# What an Anti-anti-sigma Factor Asks of an Antibody

The target is an anti-anti-sigma factor from Lentisphaerota.

Target sequence: MLLNISITSTGNEIRVKVAEQINFSNAAAFDQELLSVYGDTSKNIILDFTELDYISSAGLRSLIMCSKELAVNNKKLRCVLKKSSKIKNIFYLAGLYSVLNIEEI

Starting antibody Fv, heavy chain (H:) then light chain (L:), each numbered sequentially: VH: EVQLVESGGDLVKPGGSLKLSCAASRFKVKGRVMSWVRQTPDKRLEWVATIWFDDSDKYYPDSVKGRFTISRDNAKNTLYLQMSSLRSEDTAMYYCARPIVMAFAYWGQGTSVTVSS VL: DVVMTQTPLSLPVSLGDQASISCRSSQSLVASNGNTLLHWYLQKPGQSPKVLMYKVTNRSSGVSDRFSGSGSGTDFTLKISRVEAEDLGVYFCSQSLSNTVTFGAGTKLELK

Backbone model:
């Protein structure tokens, strides 16, 4: 299953939007896309997961690695979820609310 | 797997122009860092252009600055290199590449450009 | 420009040998975020270059653990613990500091 991802850059922000799923078949692609962003820019990064229905443990590991890299410069990774999001409990149990800057809309 | 396929290489006269294309598959070029790298006949590698996340954010070495322009057509998922005022030293195999952490992780097979009178 | 100097330019080996390739930069490759932006590529005959190592010590996906990278600042080394036929070709180092890239001249790993 191909990763449903779009990346847009405006002003001092890069928005990474992922829809449908980050699963075992596309988690490696997600890791590479995320690395290409946080490894290559000083702009603020926003993860738009408002249309994301599922994220695997490999996908969560990629987020944690990105968060650790940003923390070197005292930054937190911004992440946007819907209040109704199916992945909120996964994020909570994985401890991501303490390491990400999560905004619910 | 990610694929990059270059085309448009040709024999051109000094002072001429040429536009190279790179068709990408299994990923979108929109919003990604993309590059062109060339290999000269003596087998040396030279980076020649990068387009960053923002399409207006482009970088070139002094050897091609002002003569080469990198661009992309997101609807066609294609990267371009417009070359003008070509010189004999521009003779090379031209590769389309996708850098990750500015290490060129993906390369096409190349397209050959010869600048000769 | 950051100049990258590789030694040796030709490295004849027998299969099973340990091999070592040196790369020096004209200035430090440590970026402001602490990353060291030194990378290695292998170009086999008739093929495009392929990334082997990035940021000094990180092996690209599918690269054998027989390859290891080391070094800091301006001095870097790529080691192959046991050379196999598939390792033959030309090795290039590169730097990517300040959104620019320059390559070394290459080291040809070839059979004696």
């Amino acid at each position: 299953m191909l990763l449903n991802i779009s990346i847009t850059s405006t002003g001092n922000e890069i928005r990474v939007k992922v829809a449908e799923q980050i699963n075992f078949s596309n988690a490696a692609a997600f890791d590479q896309e995320l690395l290409s962003v946080y490894g290559d820019t000083s702009k603020n990064i926003i993860l738009d997961f408002t249309e994301l229905d599922y994220i695997s443990s490999a996908g969560l590991r990629s987020l944690i690695m990105c968060s650790k890299e940003l923390a070197v410069n005292n930054k937190k990774l911004r992440c946007v979820l819907k209040k109704s999001s199916k992945i909120k409990n996964i994020f909570y149990l994985a401890g991501l609310y303490s390491v990400l800057n999560i905004e619910e809309i | 797997e990610v694929q990059l396929v270059e085309s448009g290489g040709d024999l051109v006269k000094p002072g001429g122009s040429l536009k190279l294309s790179c068709a990408a598959s299994r990923f979108k070029v929109k919003g990604r860092v993309m590059s062109w790298v060339r290999q000269t006949p003596d087998k040396r590698l030279e980076w020649v252009a990068t387009i960053w996340f923002d399409d207006s954010d482009k970088y070139y070495p002094d050897s091609v600055k002002g003569r080469f322009t990198i661009s992309r057509d997101n609807a066609k998922n294609t990267l371009y290199l417009q070359m003008s005022s070509l010189r004999s030293e521009d003779t090379a195999m031209y590769y389309c590449a996708r850098p990750i952490v500015m290490a060129f992780a993906y390369w096409g097979q190349g397209t050959s450009v010869t600048v000769s009178s | 420009d950051v100049v990258m100097t590789q030694t040796p330019l030709s490295l004849p080996v027998s299969l099973g040998d340990q091999a070592s390739i040196s790369c020096r930069s004209s200035q430090s490759l440590v970026a402001s975020n602490g990353n060291t932006l030194l990378h290695w590529y292998l170009q086999k005959p008739g093929q495009s270059p392929k990334v082997l190592m990035y940021k000094v010590t990180n092996r690209s996906s599918g690269v054998s653990d027989r390859f290891s990278g080391s070094g800091s600042g301006t001095d870097f080394t790529l080691k192959i613990s046991r050379v196999e036929a598939e390792d033959l070709g030309v090795y290039f180092c590169s730097q990517s500091l300040s959104n620019t890239v320059t390559f070394g001249a290459g080291t040809k790993l070839e059979l004696k």

Every structure and every binding outcome below is computed, not measured, so read each effect as a prediction.

## Phenylalanine H:53 to leucine

If phenylalanine H:53 becomes leucine, binding to the target is likely to be much poorer, so the parent sequence stays as it is. H:Phe53 sits in CDR-H2, where its ring packs against target residues Ile14, Val37, Asp40 and Thr41. With leucine, the model no longer settles on a trustworthy placement of the antibody, so there are no new contacts to compare. Leucine is still greasy, but it is smaller and not aromatic, and it probably fills this site less well.

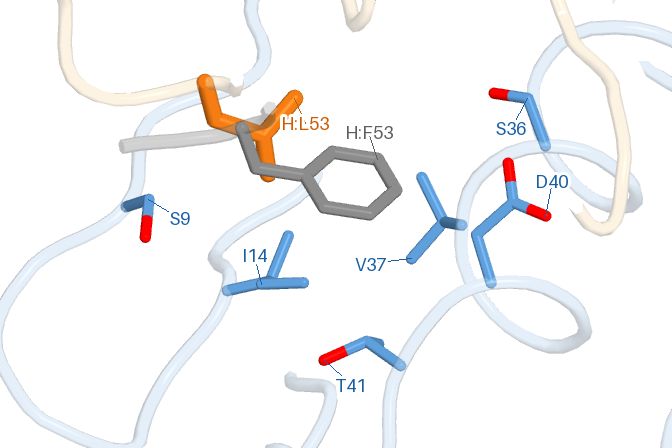
Close-up of phenylalanine H:53 to leucine, old side chain in gray and new one in orange, with target residues including Ile14, Val37, Asp40 and Thr41 in blue. Only one of the repeated predictions is pictured each time, with dashes for its possible hydrogen bonds; a bond that most other predictions lack is treated as absent in the text.

## Tryptophan H:52 to aspartate

In terms of predicted binding, tryptophan H:52 to aspartate is a large step backward from the running best, and it is not kept. H:Trp52 is the CDR-H2 neighbor of H:Phe53 and lies against the target's Asp40. The aspartate version gives no reliable docked arrangement. A likely reason is charge: the substitution swaps a broad aromatic ring for a negative group and points it toward a target residue that is also negative.

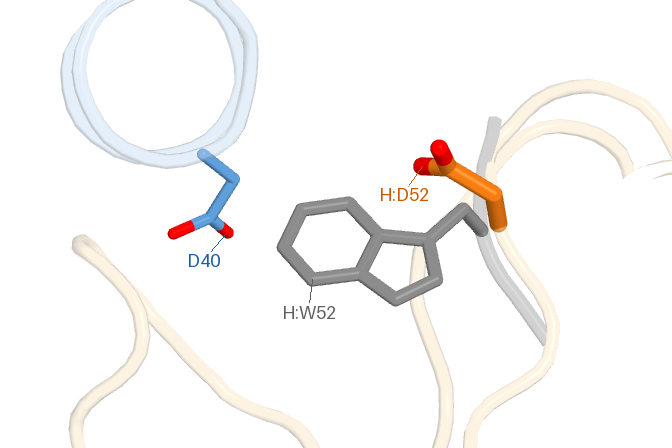
Close-up of tryptophan H:52 to aspartate, with target Asp40.

## Phenylalanine H:53 to serine

In the design with phenylalanine H:53 changed to serine, recognition of the target is predicted to be far poorer than in the running best. The parent sequence keeps its phenylalanine. That ring covers target Ile14, Val37, Asp40 and Thr41, while serine is tiny and polar and can offer little of the same surface. The model loses its grip on where the antibody sits. As with leucine at this position, the missing aromatic bulk is the simplest explanation, though it remains an inference.

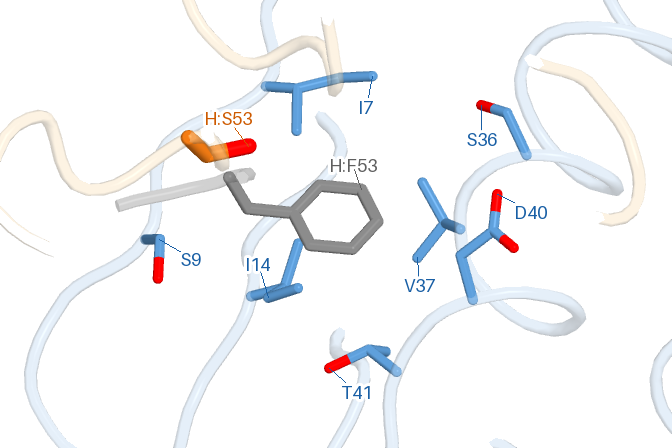
Close-up of phenylalanine H:53 to serine, with the variant laid onto the earlier design's pose, near target Ile14, Val37, Asp40 and Thr41.

## Isoleucine H:100 to tryptophan

Owing to isoleucine H:100 to tryptophan, the modelled complex weakens greatly, and the substitution is dropped. H:Ile100 belongs to CDR-H3 and nestles against Gln32, Leu35 and Ser36, all on a helix of the target. Tryptophan is also hydrophobic, so loss of greasiness is not the obvious problem. Size may be: the side chain is much larger, and the space beside this helix may not accommodate it. No dependable pose emerges to confirm that.

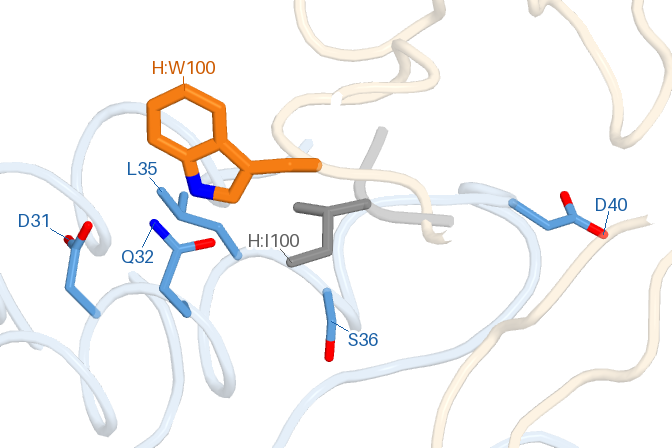
Close-up of isoleucine H:100 to tryptophan, with target residues including Gln32, Leu35 and Ser36.

## Isoleucine H:100 to threonine

Quick pass on isoleucine H:100 to threonine: it seems to hurt binding badly, at least in the prediction, and the parent sequence is unchanged. This is the opposite kind of test from tryptophan. Threonine is a little smaller than isoleucine and carries a polar hydroxyl, so it should be a weaker partner for target Leu35. The contacts with Gln32, Leu35 and Ser36 cannot be traced in the new model, which has no placement worth trusting.

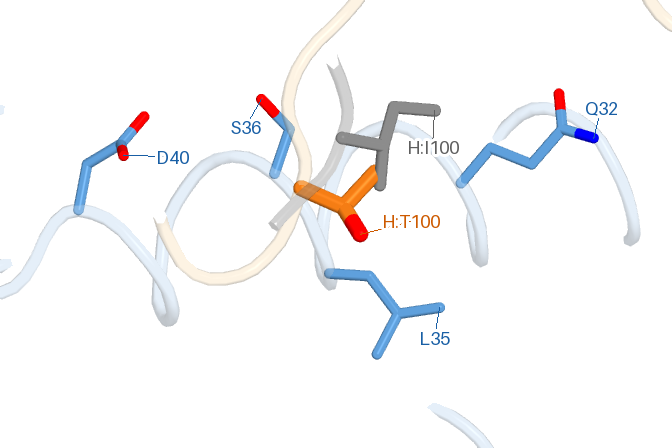
Close-up of isoleucine H:100 to threonine, with target residues including Gln32, Leu35 and Ser36.

## Phenylalanine H:27 to glutamate

For the binder in complex with the target, phenylalanine H:27 to glutamate is predicted to be a strongly affinity-reducing change, and it goes no further. H:Phe27, in CDR-H1, sits at the margin of the interface and only grazes target Glu33. Little direct contact is at stake, yet the model can no longer place the antibody with confidence. Glutamate brings a negative charge close to a negative target residue, and repulsion between the two may contribute.

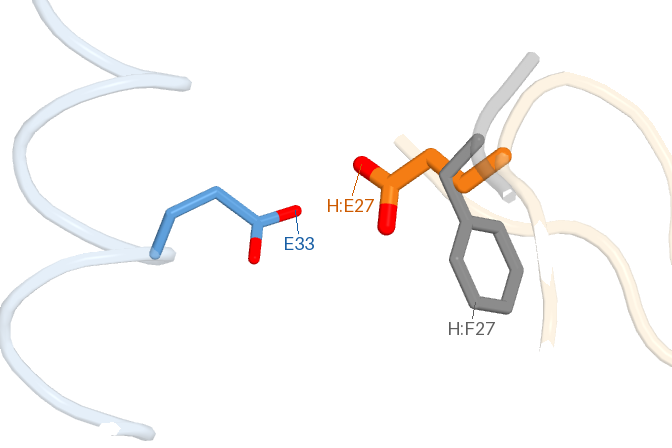
Close-up of phenylalanine H:27 to glutamate, with target Glu33.

## Glycine H:31 to leucine

If glycine H:31 becomes leucine, binding to the target is likely to be much poorer, and the glycine remains. This CDR-H1 residue has no side chain beyond a hydrogen, and it makes only a marginal contact with target Ile7. A greasy leucine next to a greasy isoleucine might look attractive on paper. The model disagrees and finds no convincing arrangement, perhaps because there is too little room here for added bulk.

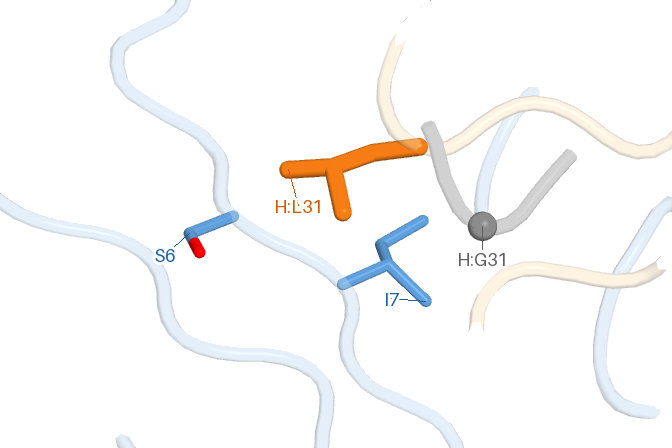
Close-up of glycine H:31 to leucine, with target Ser6 and Ile7.

## Glycine H:31 to asparagine

In terms of predicted binding, glycine H:31 to asparagine is also a large step backward from the running best, so the parent sequence carries on with glycine. Asparagine is polar where leucine is hydrophobic, yet both leave the model without a credible pose near target Ile7. What the two share is a side chain where glycine has almost none. That points toward size, or toward glycine's unusual backbone freedom, but the contacts do not settle which.

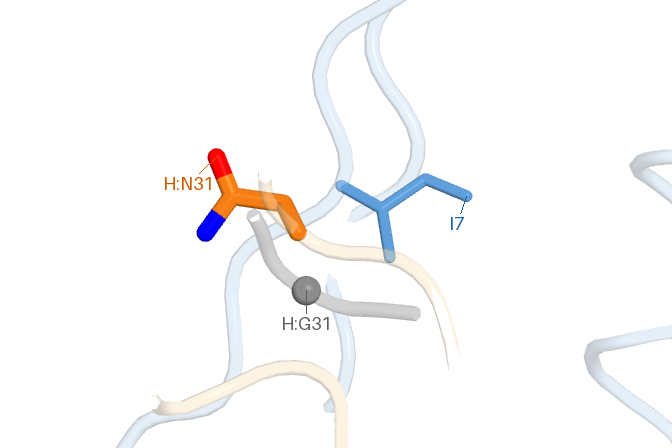
Close-up of glycine H:31 to asparagine, with target Ile7.

## Valine H:101 to proline

In the design with valine H:101 changed to proline, recognition of the target is predicted to be far poorer than in the running best, and valine is retained. H:Val101 does two jobs in CDR-H3: its side chain packs on target Leu35, and its backbone hydrogen-bonds to Asp40. Proline makes the backbone more rigid, which may prevent the loop from taking the shape it needs. The prediction offers no reliable pose in which to check either contact.

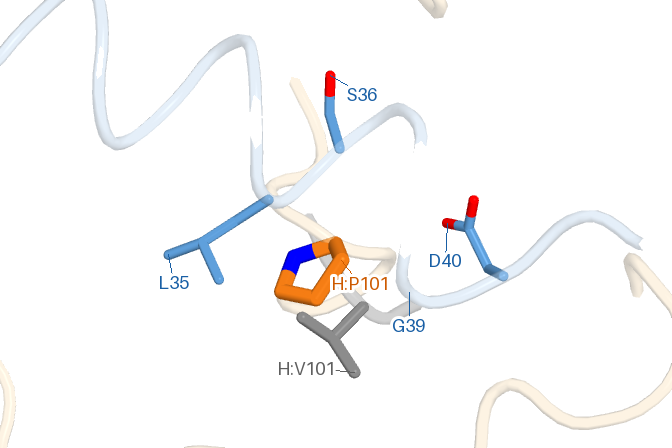
Close-up of valine H:101 to proline, with target Leu35, Ser36, Gly39 and Asp40.

## Isoleucine H:100 to aspartate

Owing to isoleucine H:100 to aspartate, the modelled complex weakens greatly, and the parent sequence is again unchanged. The hydrophobic side chain that rests on target Gln32, Leu35 and Ser36 gives way to a charged one, and the docked arrangement becomes unreliable. A charge is a poor match for Leu35. Taken with tryptophan and threonine, this suggests a site that suits a side chain both hydrophobic and moderate in size.

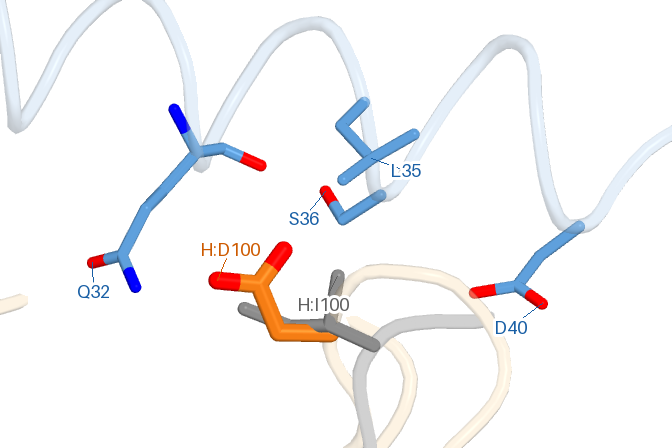
Close-up of isoleucine H:100 to aspartate, with the variant laid onto the earlier design's pose, near target residues including Gln32, Leu35 and Ser36.

## Methionine H:102 to lysine

Quick pass on methionine H:102 to lysine: it seems to help binding, and by a large margin in the prediction. This design becomes the new parent sequence. In CDR-H3, H:Met102 touches the target through a backbone hydrogen bond to Asp40, with no notable contact from its side chain. Lysine keeps that backbone bond and adds side-chain packing on the same Asp40. Its positive charge probably suits the negative aspartate, although the model does not show a formal salt bridge.

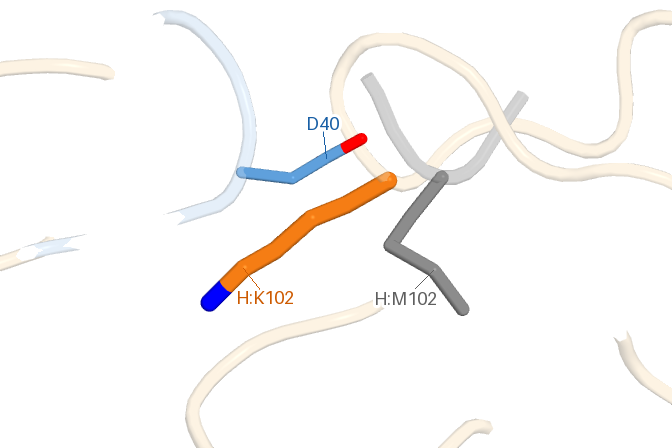
Close-up of methionine H:102 to lysine, with target Asp40.

## Alanine H:105 to phenylalanine

For the binder in complex with the target, alanine H:105 to phenylalanine is predicted to be an affinity-enhancing change, and it joins H:Lys102 in the parent sequence. H:Ala105, late in CDR-H3, has no lasting contact with the target. The new phenylalanine only skims Gln32, but its neighbor H:Tyr106 now packs on Gln32 and hydrogen-bonds to it. Those count as gains over the parent, though the starting design shows them too. The benefit may therefore be indirect, with the larger ring helping to steady the loop.

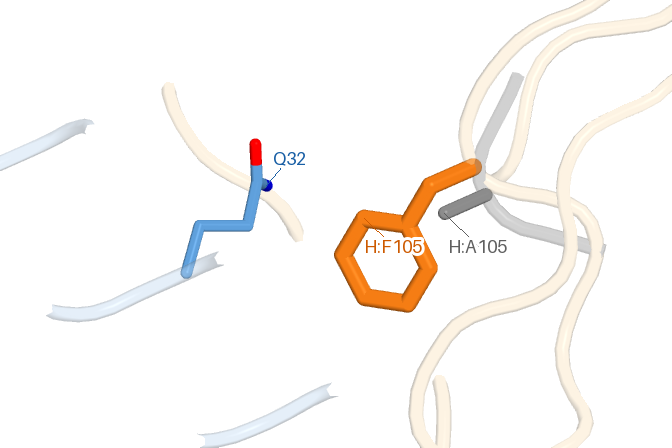
Close-up of alanine H:105 to phenylalanine, with target Gln32.

## Phenylalanine H:53 to leucine, on the new parent

If phenylalanine H:53 becomes leucine in this improved background, binding to the target is still likely to be much poorer, and phenylalanine stays. This time the contacts can be read. Leucine keeps its packing on target Ile14 but loses Val37, Asp40 and Thr41. H:Val101 picks up a contact with Gly39, which evidently does not make up the difference. The result fits the earlier inference that leucine is too small to cover the whole patch.

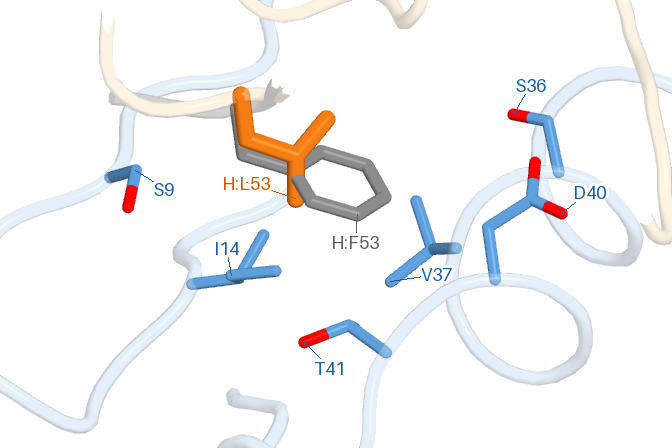
Close-up of phenylalanine H:53 to leucine in the updated parent, with target residues including Ile14, Val37, Asp40 and Thr41.

## Arginine H:32 to histidine

In terms of predicted binding, arginine H:32 to histidine is a large step backward from the running best, and it is not adopted. H:Arg32, in CDR-H1, packs on target Ile7 and forms a salt bridge with Glu33. Histidine still packs on Ile7, and it both packs on and hydrogen-bonds to Glu33, but the salt bridge is gone. Elsewhere, H:Arg98 loses its hydrogen bond to Ser36. A plain hydrogen bond seems a weak substitute for arginine's full charge.

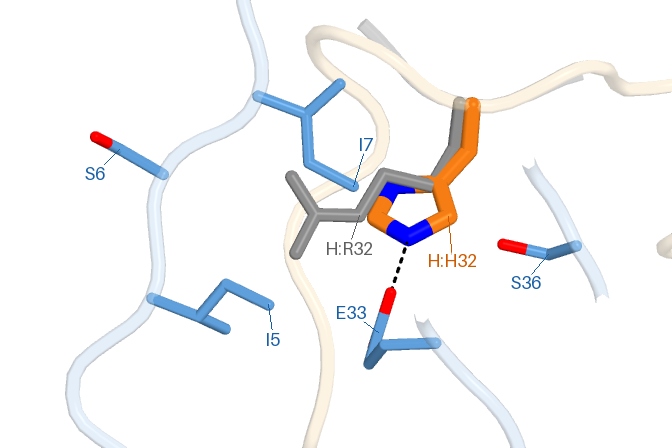
Close-up of arginine H:32 to histidine, with target residues including Ile7, Glu33 and Ser36.

## Phenylalanine H:53 to aspartate

In the design with phenylalanine H:53 changed to aspartate, recognition of the target is predicted to be far poorer than in the running best, so the parent sequence holds. Aspartate gives up the aromatic surface that covers target Ile14, Val37, Asp40 and Thr41, and the model has no trustworthy pose to offer in return. Like leucine and serine, it lacks the ring. It also adds a negative charge near Asp40, which is unlikely to help.

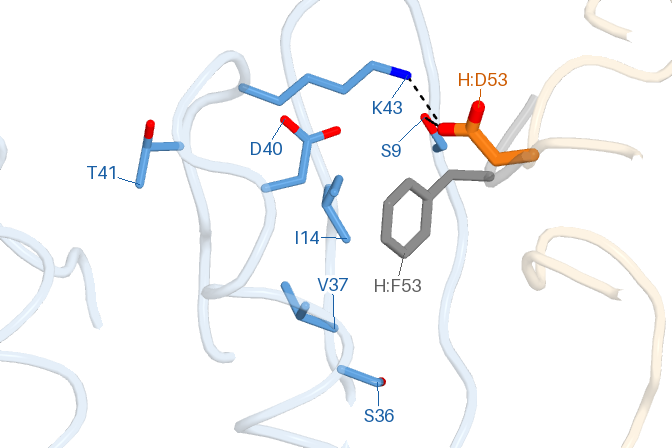
Close-up of phenylalanine H:53 to aspartate, with target residues including Ile14, Val37, Asp40 and Thr41.

## Tryptophan H:52 to arginine

Owing to tryptophan H:52 to arginine, the modelled complex strengthens, and the substitution enters the parent sequence. The tryptophan's packing on target Asp40 is replaced by a salt bridge to that same residue, a natural pairing of opposite charges. There is a cost: the backbone hydrogen bonds from H:Val101 and H:Lys102 to Asp40 both disappear, while H:Val101 gains packing on Gly39. On balance the exchange is predicted to be favorable, and it contrasts neatly with aspartate at this position.

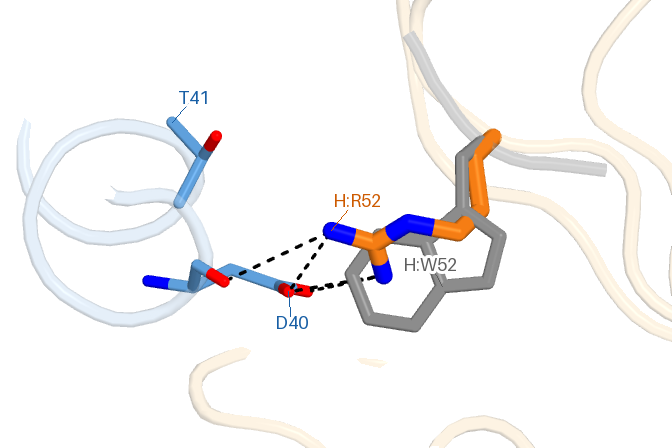
Close-up of tryptophan H:52 to arginine, with target Asp40 and Thr41.

## Arginine H:32 to tyrosine

Quick pass on arginine H:32 to tyrosine: it seems to hurt binding badly in the prediction, and arginine is kept. Tyrosine is large enough to reach for contacts, but it is uncharged and cannot form the salt bridge that H:Arg32 makes with target Glu33. Packing on Ile7 cannot be confirmed either, because the model has no firm idea of the pose. Histidine and tyrosine agree on one point: without that salt bridge, the prediction drops sharply.

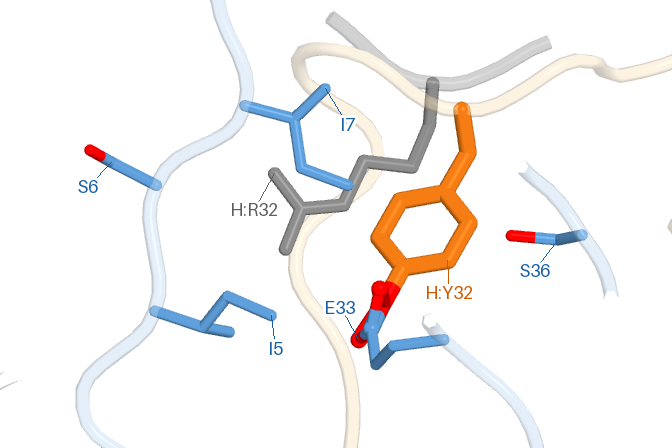
Close-up of arginine H:32 to tyrosine, with target residues including Ile7 and Glu33.

## Arginine H:98 to asparagine

For the binder in complex with the target, arginine H:98 to asparagine is predicted to be a strongly affinity-reducing change, and the parent sequence keeps its arginine. H:Arg98, at the start of CDR-H3, forms a second salt bridge with target Glu33 and a hydrogen bond to Ser36. Asparagine is polar but shorter and neutral, so the salt bridge is no longer possible. No reliable pose remains, and the lost charge is the likeliest reason.

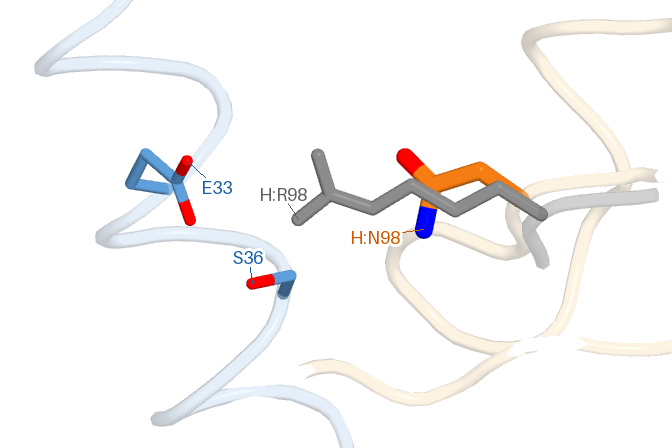
Close-up of arginine H:98 to asparagine, with target Glu33 and Ser36.

## The best design

The best design carries three substitutions: methionine H:102 to lysine, alanine H:105 to phenylalanine and tryptophan H:52 to arginine. It is predicted to bind far better than the starting antibody, and its modelled interface is a confident one.

Final antibody Fv, H: then L: VH: EVQLVESGGDLVKPGGSLKLSCAASRFKVKGRVMSWVRQTPDKRLEWVATIRFDDSDKYYPDSVKGRFTISRDNAKNTLYLQMSSLRSEDTAMYYCARPIVKAFFYWGQGTSVTVSS VL: DVVMTQTPLSLPVSLGDQASISCRSSQSLVASNGNTLLHWYLQKPGQSPKVLMYKVTNRSSGVSDRFSGSGSGTDFTLKISRVEAEDLGVYFCSQSLSNTVTFGAGTKLELK

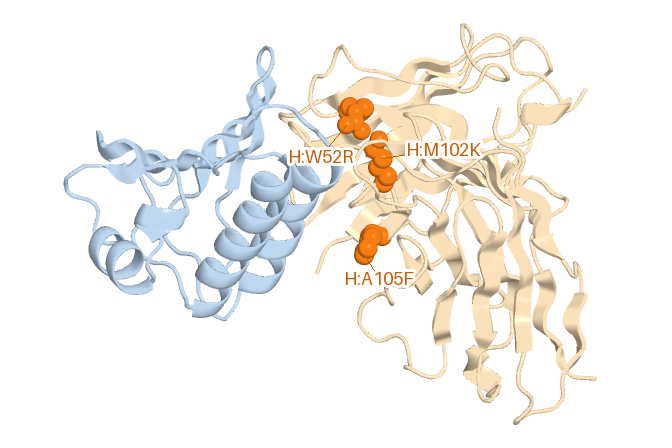
The whole final complex, with the target in pale blue, the binder in pale orange and the side chains that differ from the start as orange spheres.

## What this target wants from a binder

The predictions favor a heavy chain that meets the target's acidic residues with positive charge and its greasy surface with well-sized hydrophobic groups.

Two acidic target residues anchor the charged contacts. Glu33 is held by H:Arg32 and H:Arg98, and each replacement tried at those positions is predicted to be much worse, so both arginines are best left alone. Asp40 favors positive partners: arginine at H:52 and lysine at H:102 are both predicted gains, while aspartate at H:52 is a large predicted loss. Glutamate at H:27, near Glu33, also fares badly. Negative charge facing this surface is best avoided.

The hydrophobic contacts are particular about shape. Position H:53 favors phenylalanine, whose ring spans Ile14, Val37, Asp40 and Thr41; leucine, serine and aspartate all fall far short. Position H:100 favors isoleucine against Gln32, Leu35 and Ser36, with a larger aromatic, a more polar residue and a charged one all predicted to be much worse.

Some positions matter without much direct contact. H:Gly31 is best kept as glycine, since neither a greasy nor a polar side chain is tolerated in the models. At H:101, valine is favored and proline is best avoided, although the backbone hydrogen bond there is evidently not essential, because the final design does without it. Phenylalanine at H:105 is a predicted gain that its own slight contact does not fully explain.

The light chain has no listed part in this interface and is never varied here, so these designs leave open what it could add.